A protein surface crowded with carboxylates is awkward to bind, because covering a charged group strips away water that the partner must somehow replace. The site considered here, on a HEPN domain-containing protein from a Chloroflexota bacterium, mixes aspartates and glutamates with leucines, alanines and a few arginines, mostly along helices. All structures and binding effects below are model predictions, and experiments might show otherwise.

Target sequence: MALDPIELIELAERLLANSRRDESSCRTAINRFYYACHLTARDQRYGLDAKNHQGRRPSHQAILRVVREQAGSDLARDLEDLKRMREVADYVLNSDHPEIRAVFTRATAANWSELAGEAAALARDLLPSLQAISAAQPQDA

Starting minibinder, 92 residues: MKSREEVDREYEIRREYRNLRQVVAKIAREHGVDVSELGEMRVRHRSSEGQFEFFARFLRRLLREVPEAAAELREILEKDPRLAARYREVAR

In silico complex, binder last:
């Protein structure tokens, strides 16, 4: 029995609805929104073992390449935006850091609550297309 | 069961609505209107219908209270037929 990625999205949405949208709750929710999407694409392409042809777990960048190749550059750009949101949410504690400002500007978000809302929208927009990713590699040979 | 093309079309429509919301939020913010309600839309309104109605209500209030925003939005919509189509669905 495998966890359905929509459950991660729903958990993150419940966290936001039940909290005062404090910074730590928003950062946590963004993490869950990203991983719901990332893990869906990964497992659709590589199966439950999540290993590439070299027996290794594919990198986040490898998954972005899969998405770009199978679902197009717009969808890959959206996933990359969500990935960047997760990176600052997870690793950049100083909320005044220029990296965070760049992410907020890109998302047209004024605060962590708005950024978490944008992450939720991205996750919901992306998930059905990510679930359509095929394990068959799109190549000429 | 949906074809790859149907999945792609549905994504493009969802992305167009997201873009419209982002344009509306940007205009609202530039005119000093609080947009926190839009950021909370997905978590406060669980159904697609509820989210749609909430956004429509926010948009109507914005255009009524800030005439400059209406002019700005109109100019953007004149240049972007896909965005205009999404706007007409919201404004219906």
């Amino acid at each position: 029995m495998a966890l359905d990625p929509i459950e991660l999205i729903e958990l993150a949405e419940r966290l936001l609805a039940n909290s005062r949208r404090d910074e730590s709750s928003c950062r946590t929710a963004i993490n869950r929104f990203y991983y719901a999407c990332h893990l869906t694409a990964r497992d659709q392409r590589y199966g439950l073992d999540a290993k590439n042809h070299q027996g290794r777990r594919p990198s986040h960048q490898a998954i972005l390449r899969v998405v770009r190749e199978q679902a197009g550059s717009d969808l890959a750009r959206d996933l990359e935006d969500l990935k960047r949101m997760r990176e600052v949410a997870d690793y950049v504690l100083n909320s005044d850091h220029p990296e965070i400002r760049a992410v907020f500007t890109r998302a047209t978000a004024a605060n962590w609550s708005e950024l978490a809302g944008e992450a939720a929208a991205l996750a919901r927009d992306l998930l059905p297309s990510l679930q359509a990713i095929s394990a068959a590699q799109p190549q000429d040979a | 069961m949906k074809s790859r093309e149907e999945v792609d079309r549905e994504y493009e429509i969802r992305r167009e609505y997201r873009n419209l919301r982002q344009v509306v939020a940007k205009i609202a913010r530039e005119h000093g209107v609080d947009v926190s309600e839009l950021g909370e839309m997905r978590v406060r309104h669980r159904s697609s219908e509820g989210q749609f109605e909430f956004f429509a209500r926010f948009l109507r209030r914005l255009l009524r209270e800030v005439p400059e925003a209406a002019a700005e939005l109109r100019e953007i919509l004149e240049k972007d037929p896909r965005l205009a189509a999404r706007y007409r669905e919201v404004a219906r």

The binder meets the target through its first two helices. Each candidate makes changes to the running best, initially the starting design, and is compared with it.

## Candidate 1: Q22K and E40M

With Q22K and E40M, computed binding goes up. In helix 1, Lys22 forms a salt bridge with target Glu118, where glutamine made a hydrogen bond. In helix 2, Met40 packs against target Leu16 and Arg21, where glutamate had only marginal contact. Binder Arg18 also gains a bridge to Glu118. Charge pairing and nonpolar packing may both contribute, and both changes are carried forward.

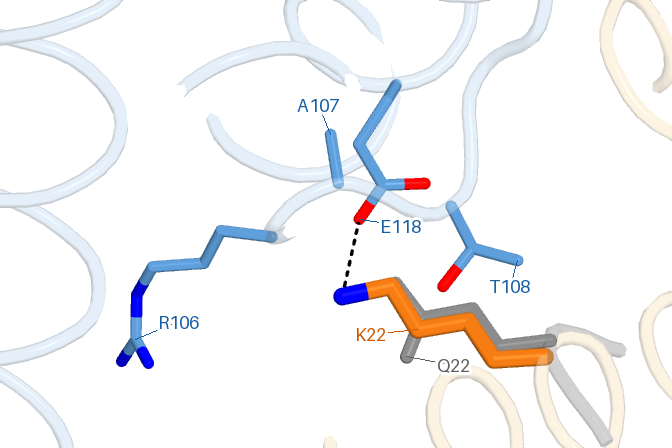
Q22K near target Glu118, with the old side chain in gray, the new one in orange and target residues in blue. Only one of the repeated predictions is pictured each time, with dashes for its possible hydrogen bonds; the text goes by what most predictions agree on, which may be fewer bonds.

## Candidate 2: K22E and V35S

The pair K22E and V35S scores below the running best. Glu22 puts a negative charge beside target Glu118, replacing a salt bridge with likely repulsion. Binder loop position 35 only grazes target Glu114 as either valine or serine, so the charge reversal is the more plausible cause.

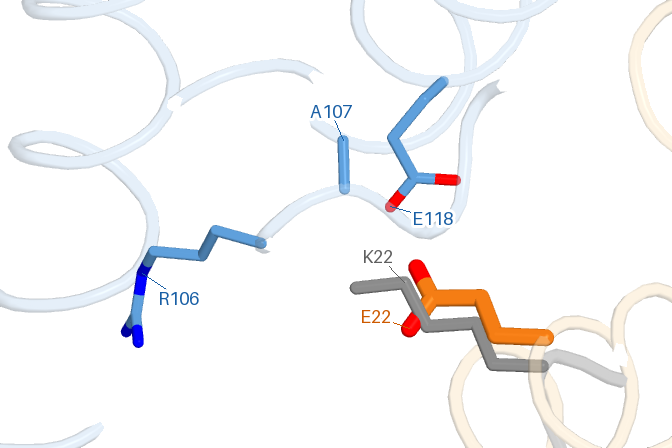
K22E with target Arg106, Ala107 and Glu118.

## Candidate 3: R18Q and R21G

Predicted affinity falls sharply with R18Q and R21G, and the binder can no longer be placed reliably. In the running best, binder Arg18 bridges to target Asp78, Glu118 and Asp125 and lies against Leu122, while binder Arg21 pairs with Glu118. Neither replacement is charged, which probably leaves this acidic cluster poorly compensated. Glycine may also destabilize helix 1.

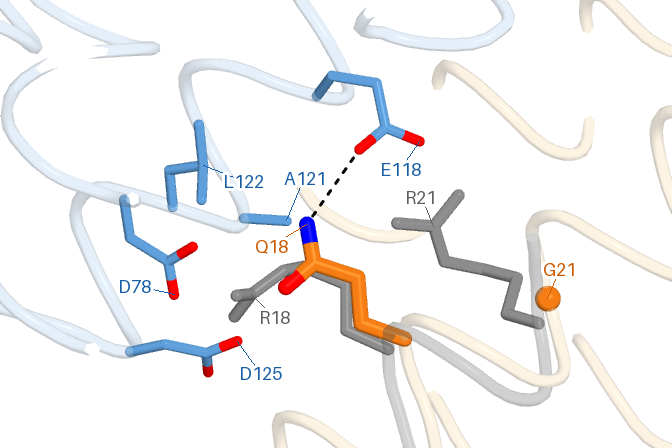
R18Q and R21G with target Asp78, Glu118, Leu122 and Asp125.

## Candidate 4: Y11H and K22R

Combining Y11H with K22R makes the modelled interaction much weaker, and no dependable pose emerges. Binder Tyr11 had rested on target Asp74 and Leu75, hydrogen bonding to their backbone and to Asp78. Histidine is shorter and may not reach these partners. Arg22 preserves the charge facing target Glu118, making the tyrosine's loss the likelier explanation, though it is not isolated.

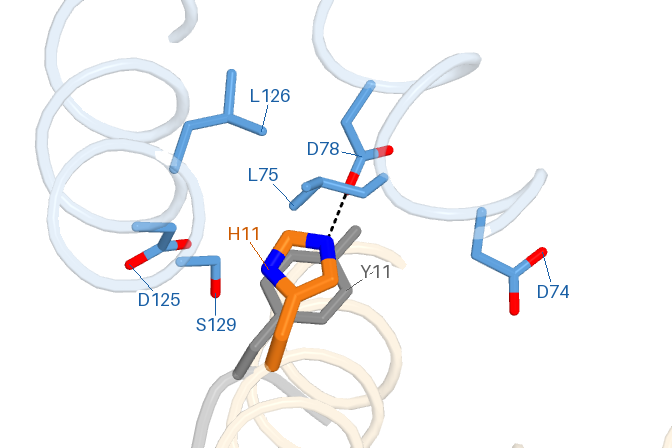
Y11H with target Asp74, Leu75 and Asp78.

## Candidate 5: R21Y and S36A

R21Y with S36A is predicted to be damaging. Binder Arg21 gives up its salt bridge with target Glu118, and the tyrosine finds no lasting partner. Ala36 loses the serine's faint contact with target Glu114, and binder Met40 slips off target Leu16. A new bridge from binder Arg46 to target Glu10 apparently does not compensate.

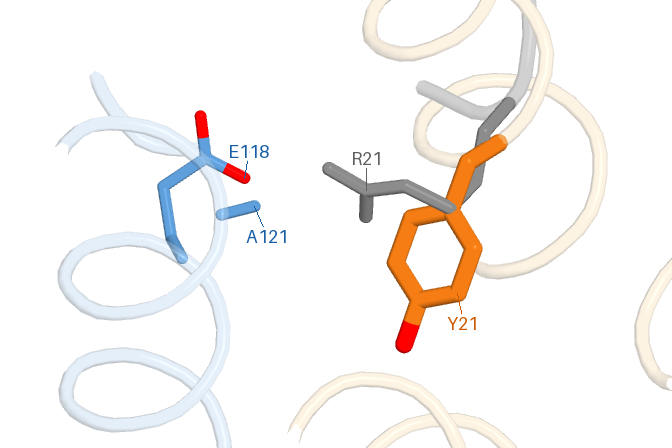
R21Y with target Glu118 and Ala121.

## Candidate 6: R14E and M40I

After R14E and M40I, computed binding goes down steeply and the placement becomes uncertain. Binder Arg14 had hydrogen bonded to the backbone of target Asp125 and packed against Asp125 and Pro128. Glutamate cannot donate that bond and would bring negative charge toward the aspartate. Branched isoleucine may also fail to match methionine's reach to target Leu16 and Arg21.

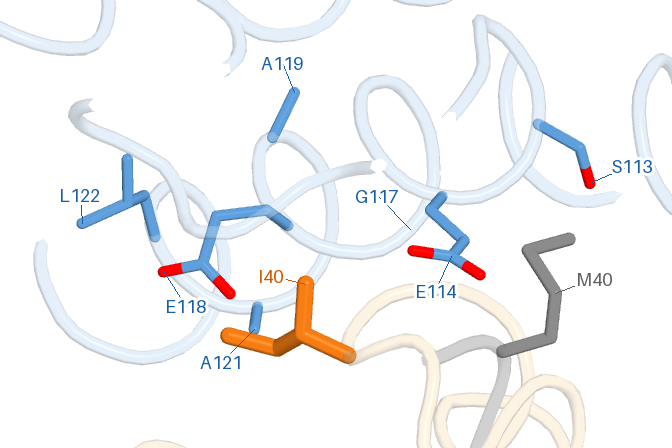
M40I, laid onto the earlier design's pose, with target Ser113, Glu114, Gly117 and Glu118.

## Candidate 7: K22Q and M40Q

The modelled interaction gets weaker with K22Q and M40Q, and the binder adopts a different pose. Gln22 now lies against target Ala121 and hydrogen bonds to Asp125, away from the lysine's partner, Glu118. Gln40 merely brushes target Pro128. Losing both the charge and the methionine's packing may leave the earlier arrangement less well anchored.

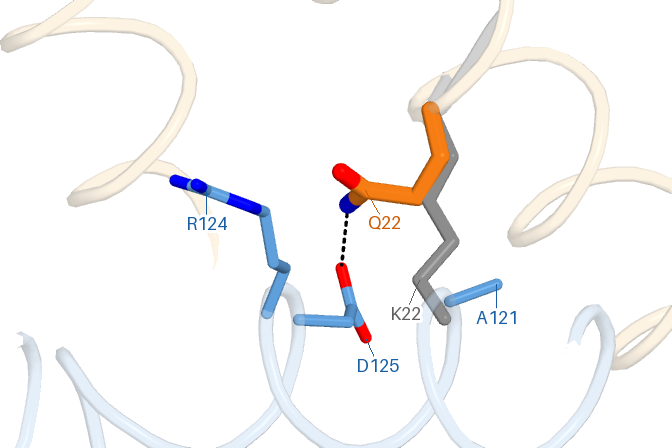
K22Q, with the old binder laid onto the new pose, near target Ala121, Arg124 and Asp125.

## Candidate 8: V7I and V35S

V7I and V35S are predicted to be tolerated, scoring about level with the running best, which stays in place. Ile7 sits against target Ser129 as valine did, and Ser35 remains at the fringe of target Glu114. The similar contacts fit the similar outcome, and add to the suspicion that K22E caused the decline in candidate 2.

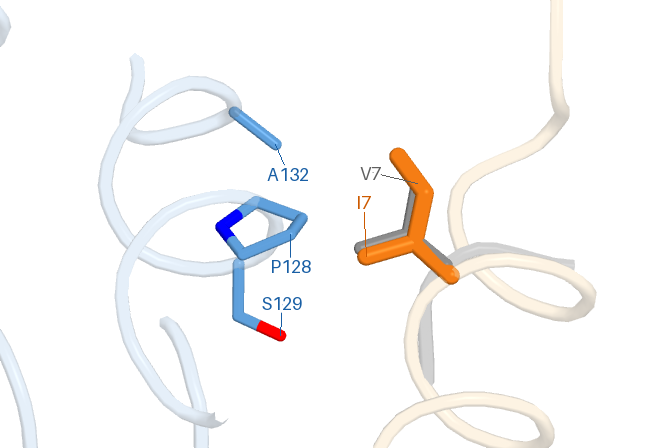
V7I with target Pro128, Ser129 and Ala132.

## Candidate 9: K22F and R46E

A candidate carrying K22F and R46E scores far below the running best. Phe22 lies against target Glu118 but cannot pair with its charge, and binder Arg18 loses its bridge to that residue too. Binder Tyr11 stops packing on target Asp74. Glu46, in a loop, makes no steady contact, and removing the arginine's like-charge approach to target Arg124 is no rescue. Together the changes make the binder more negative, which probably suits this surface poorly.

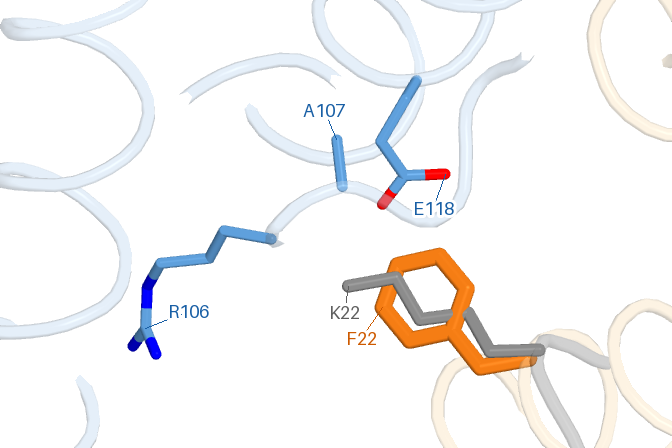
K22F with target Arg106, Ala107 and Glu118.

## Candidate 10: R15E and R44P

R15E and R44P are predicted to be severely damaging, leaving no trustworthy pose. Binder Arg15 had packed and formed a salt bridge with target Asp74, which a glutamate would be expected to repel. Proline may distort helix 2. Both original arginines sat near like charges, target Arg77 and Arg21 respectively, but any relief from removing them appears outweighed.

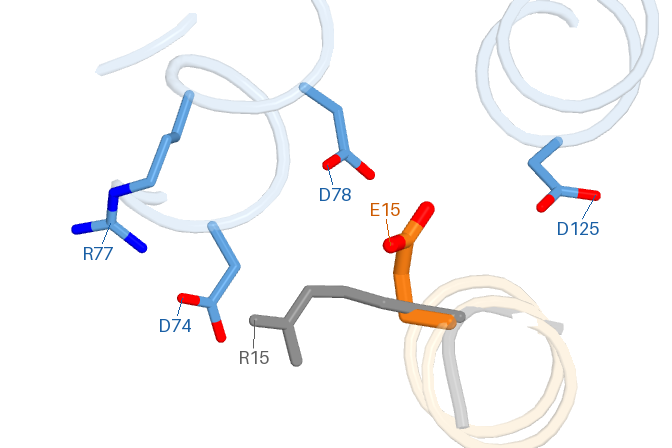
R15E, laid onto the earlier design's pose, with target Asp74, Arg77 and Asp78.

## Candidate 11: R29M and G39P

With R29M and G39P, predicted affinity falls a long way. Met29 packs against target Thr108 in place of the arginine's salt bridge with Glu114, and Pro39 presses on target Gly117. Elsewhere, binder Arg18 loses its bridge to target Glu118, and binder Arg42 loses its contacts with target Ala121 and Asp125. The new packing seems a poor exchange, and proline may shift helix 2.

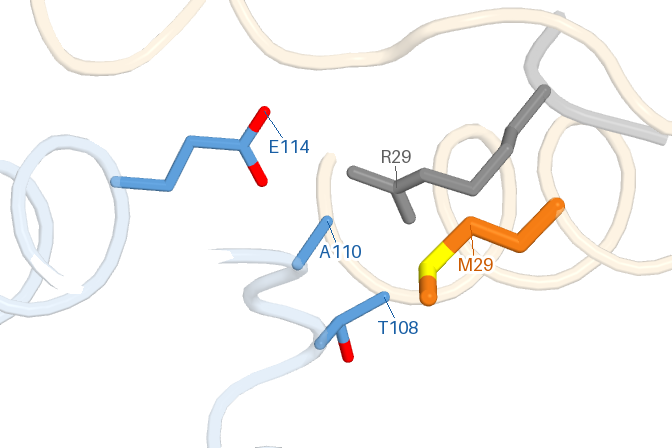
R29M with target Thr108, Ala110 and Glu114.

## Candidate 12: V43T and R44K

Computed binding goes down for V43T and R44K. Binder Val43 packed against target Leu16 and Ala17, whereas threonine, similar in shape but more polar, only skims Glu13 and Leu16. Binder Met40 also leaves Leu16. Lys44 avoids the arginine's close approach to target Arg21, so the loss of nonpolar packing is the more apparent cost.

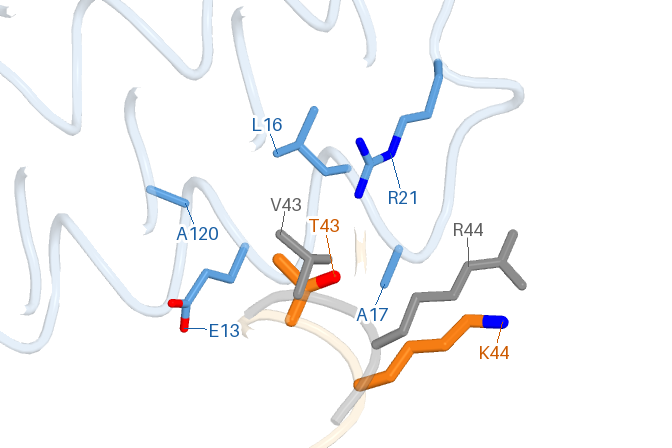
V43T and R44K with target Glu13, Leu16, Ala17 and Arg21.

## Candidate 13: R46K and L63F

Together, R46K and L63F score above the running best. Neither new residue holds a steady target contact. Lys46 stays positive while avoiding the arginine's proximity to target Arg124, and position 63, in helix 3, could act through the binder's fold.

Binder Arg18 gains packing on target Ala121, and binder Met40 on target Ser113. Binder Arg18 and Lys22 both lose their bridges to target Glu118, although Lys22 now packs against it, and binder Tyr11 loses its bond to the target Leu75 backbone. These mixed shifts do not clearly explain the gain. Both changes enter the running best.

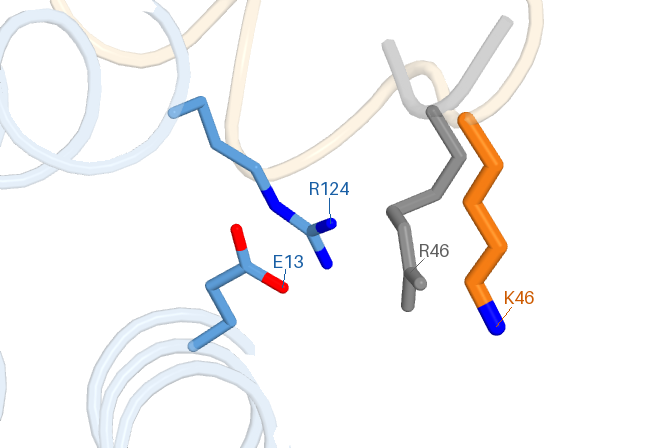
R46K with target Glu13 and Arg124.

## Candidate 14: Y11A and R42Y

The modelled interaction gets far weaker with Y11A and R42Y. Ala11 hardly reaches target Leu75 and Ser129, forfeiting the tyrosine's packing and its hydrogen bonds to Asp74 and Asp78. In helix 2, Tyr42 packs against target Ala121 and Arg124 but lacks the arginine's salt bridge with Asp125. Bridges gained by binder Arg15 and Lys22 do not appear to cover these losses.

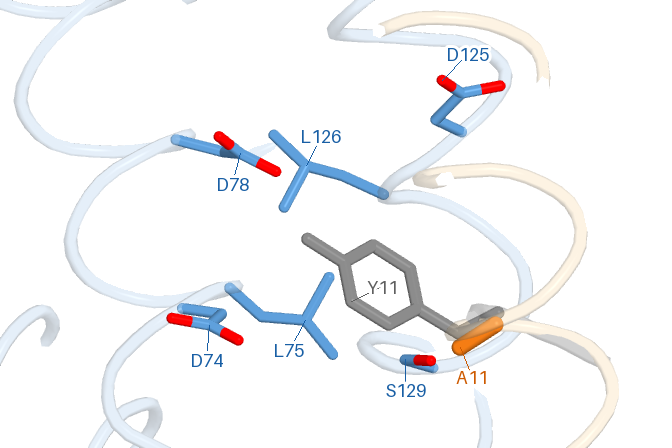
Y11A with target Asp74, Leu75, Asp78 and Ser129.

## Candidate 15: V7E and R14G

Predicted affinity falls when V7E accompanies R14G. Glu7 abandons the valine's packing on target Ser129 and Ala132. Gly14 retains only a trace of contact with target Asp125, losing the arginine's hydrogen bonds and its packing on Pro128. Binder Tyr11 gains contact with target Asp125 and Leu126 but loses its bond to the Asp74 backbone, suggesting that this part of helix 1 resettles less favorably.

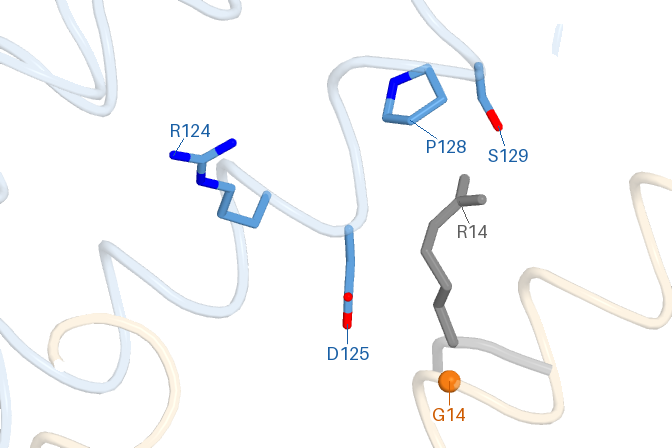
R14G with target Asp125, Pro128 and Ser129.

## Candidate 16: V7I and R42Y

V7I paired with R42Y scores below the running best. Ile7 keeps the packing on target Ser129 and Ala132, while Tyr42 stays against target Ala121 without bridging to Asp125. Since V7I appeared tolerated in candidate 8, the missing bridge is the probable cost. The drop is smaller than in candidate 14, which also carries R42Y, supporting an important role for binder Tyr11.

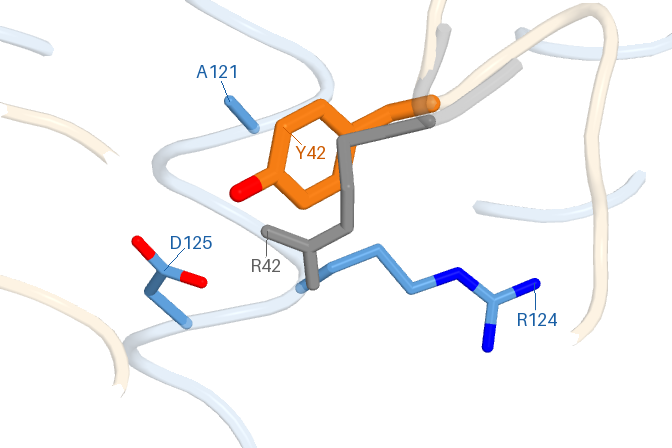
R42Y with target Ala121, Arg124 and Asp125.

## Candidate 17: M40D and R42Q

For M40D and R42Q, computed binding goes down markedly. Asp40 forms a salt bridge with target Arg21, replacing methionine's packing on Arg21 and Ser113. Gln42 touches target Ala121 and Arg124 but gives up the bridge to Asp125. The new charge pair may not repay these losses, particularly as the binder becomes more negative overall.

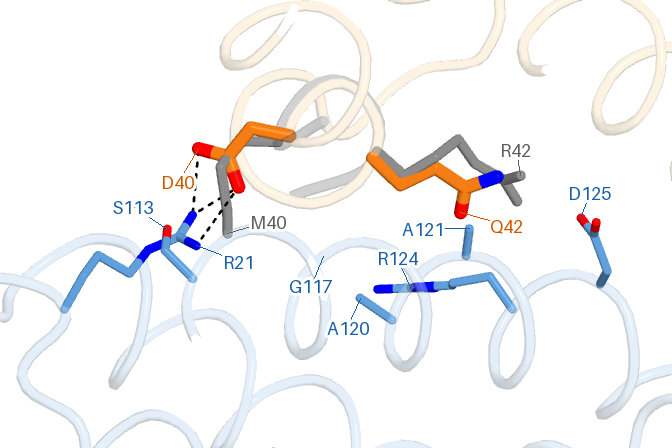
R42Q and M40D with target Arg21, Ser113, Ala121 and Asp125.

## Candidate 18: R15H and R18K

The combination of R15H and R18K is predicted to be highly damaging, and the pose is left unresolved. Histidine is shorter than arginine and mostly neutral, so it probably cannot keep the bridge to target Asp74. Lys18 retains its charge but lacks the broad guanidinium group that engaged target Asp78 and Asp125. Side-chain geometry may matter there, although the two changes cannot be separated.

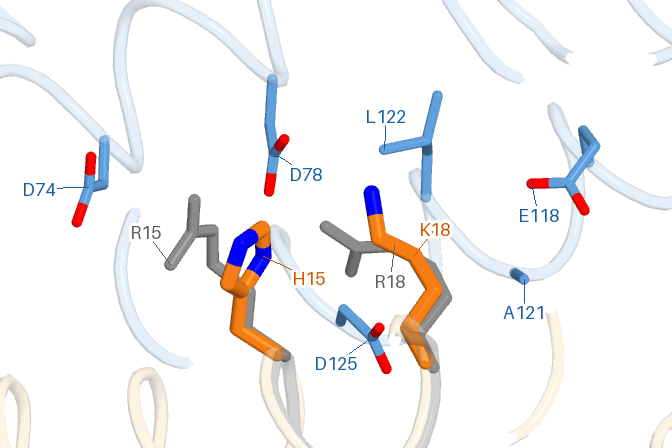
R18K and R15H, laid onto the earlier design's pose, with target Asp74, Asp78 and Asp125.

## Candidate 19: M40F and R42Y

M40F and R42Y make the modelled interaction weaker. Phe40 packs more widely than methionine, reaching target Leu16 and Gly117 as well as Arg21 and Ser113. Tyr42 again lacks the bridge to target Asp125. The decline resembles that of candidate 16, so phenylalanine may itself be acceptable, but its extra packing does not offset the accompanying loss.

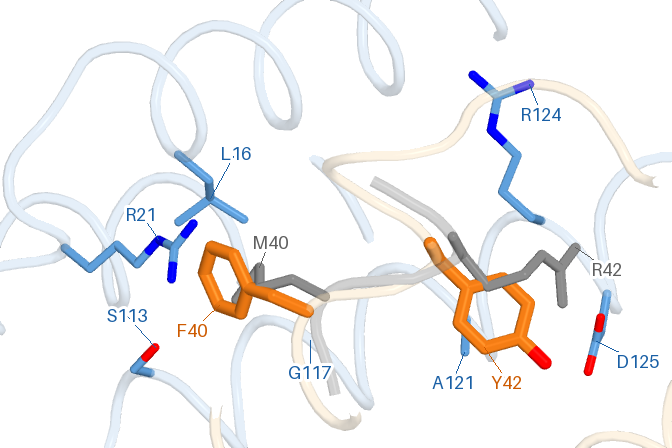
M40F and R42Y with target Leu16, Arg21, Ser113, Gly117 and Asp125.

## Final design and the demands of the site

The best design overall is candidate 13, which carries Q22K, E40M, R46K and L63F. It scores far above the starting design, and its interface is predicted with confidence.

Final sequence: MKSREEVDREYEIRREYRNLRKVVAKIAREHGVDVSELGMMRVRHKSSEGQFEFFARFLRRLFREVPEAAAELREILEKDPRLAARYREVAR

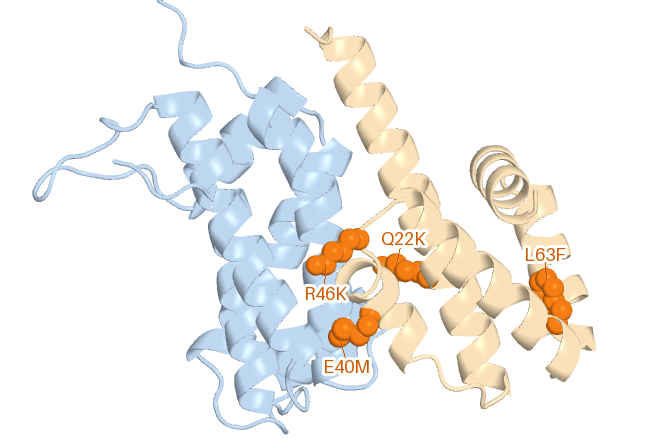
The final complex, with the target in pale blue, the binder in pale orange and side chains that differ from the start as orange spheres.

Because changes came in pairs, the preferences at individual positions are inferences. The predictions chiefly favor positive side chains facing the target's acids: binder Arg15 at Asp74, Arg18 between Asp78 and Asp125, Arg21 and Lys22 near Glu118, Arg29 at Glu114, and Arg42 at Asp125. Binder Arg14 adds hydrogen bonds to target Asp125 and Ser129, and Tyr11 combines packing on target Asp74 and Leu75 with hydrogen bonding that smaller residues seem unable to supply.

Around this polar center, the predictions favor nonpolar binder residues: valine or isoleucine at position 7 against target Ser129 and Ala132, methionine at 40 against target Arg21 and Ser113, and valine at 43 against target Leu16. Lys46 and Phe63 are favored as a pair, without lasting target contacts.

The predictions argue against acids facing the target's carboxylates, prolines in helix 2, smaller residues at binder positions 11 and 18, and trading the interface arginines for uncharged side chains, even ones that pack well.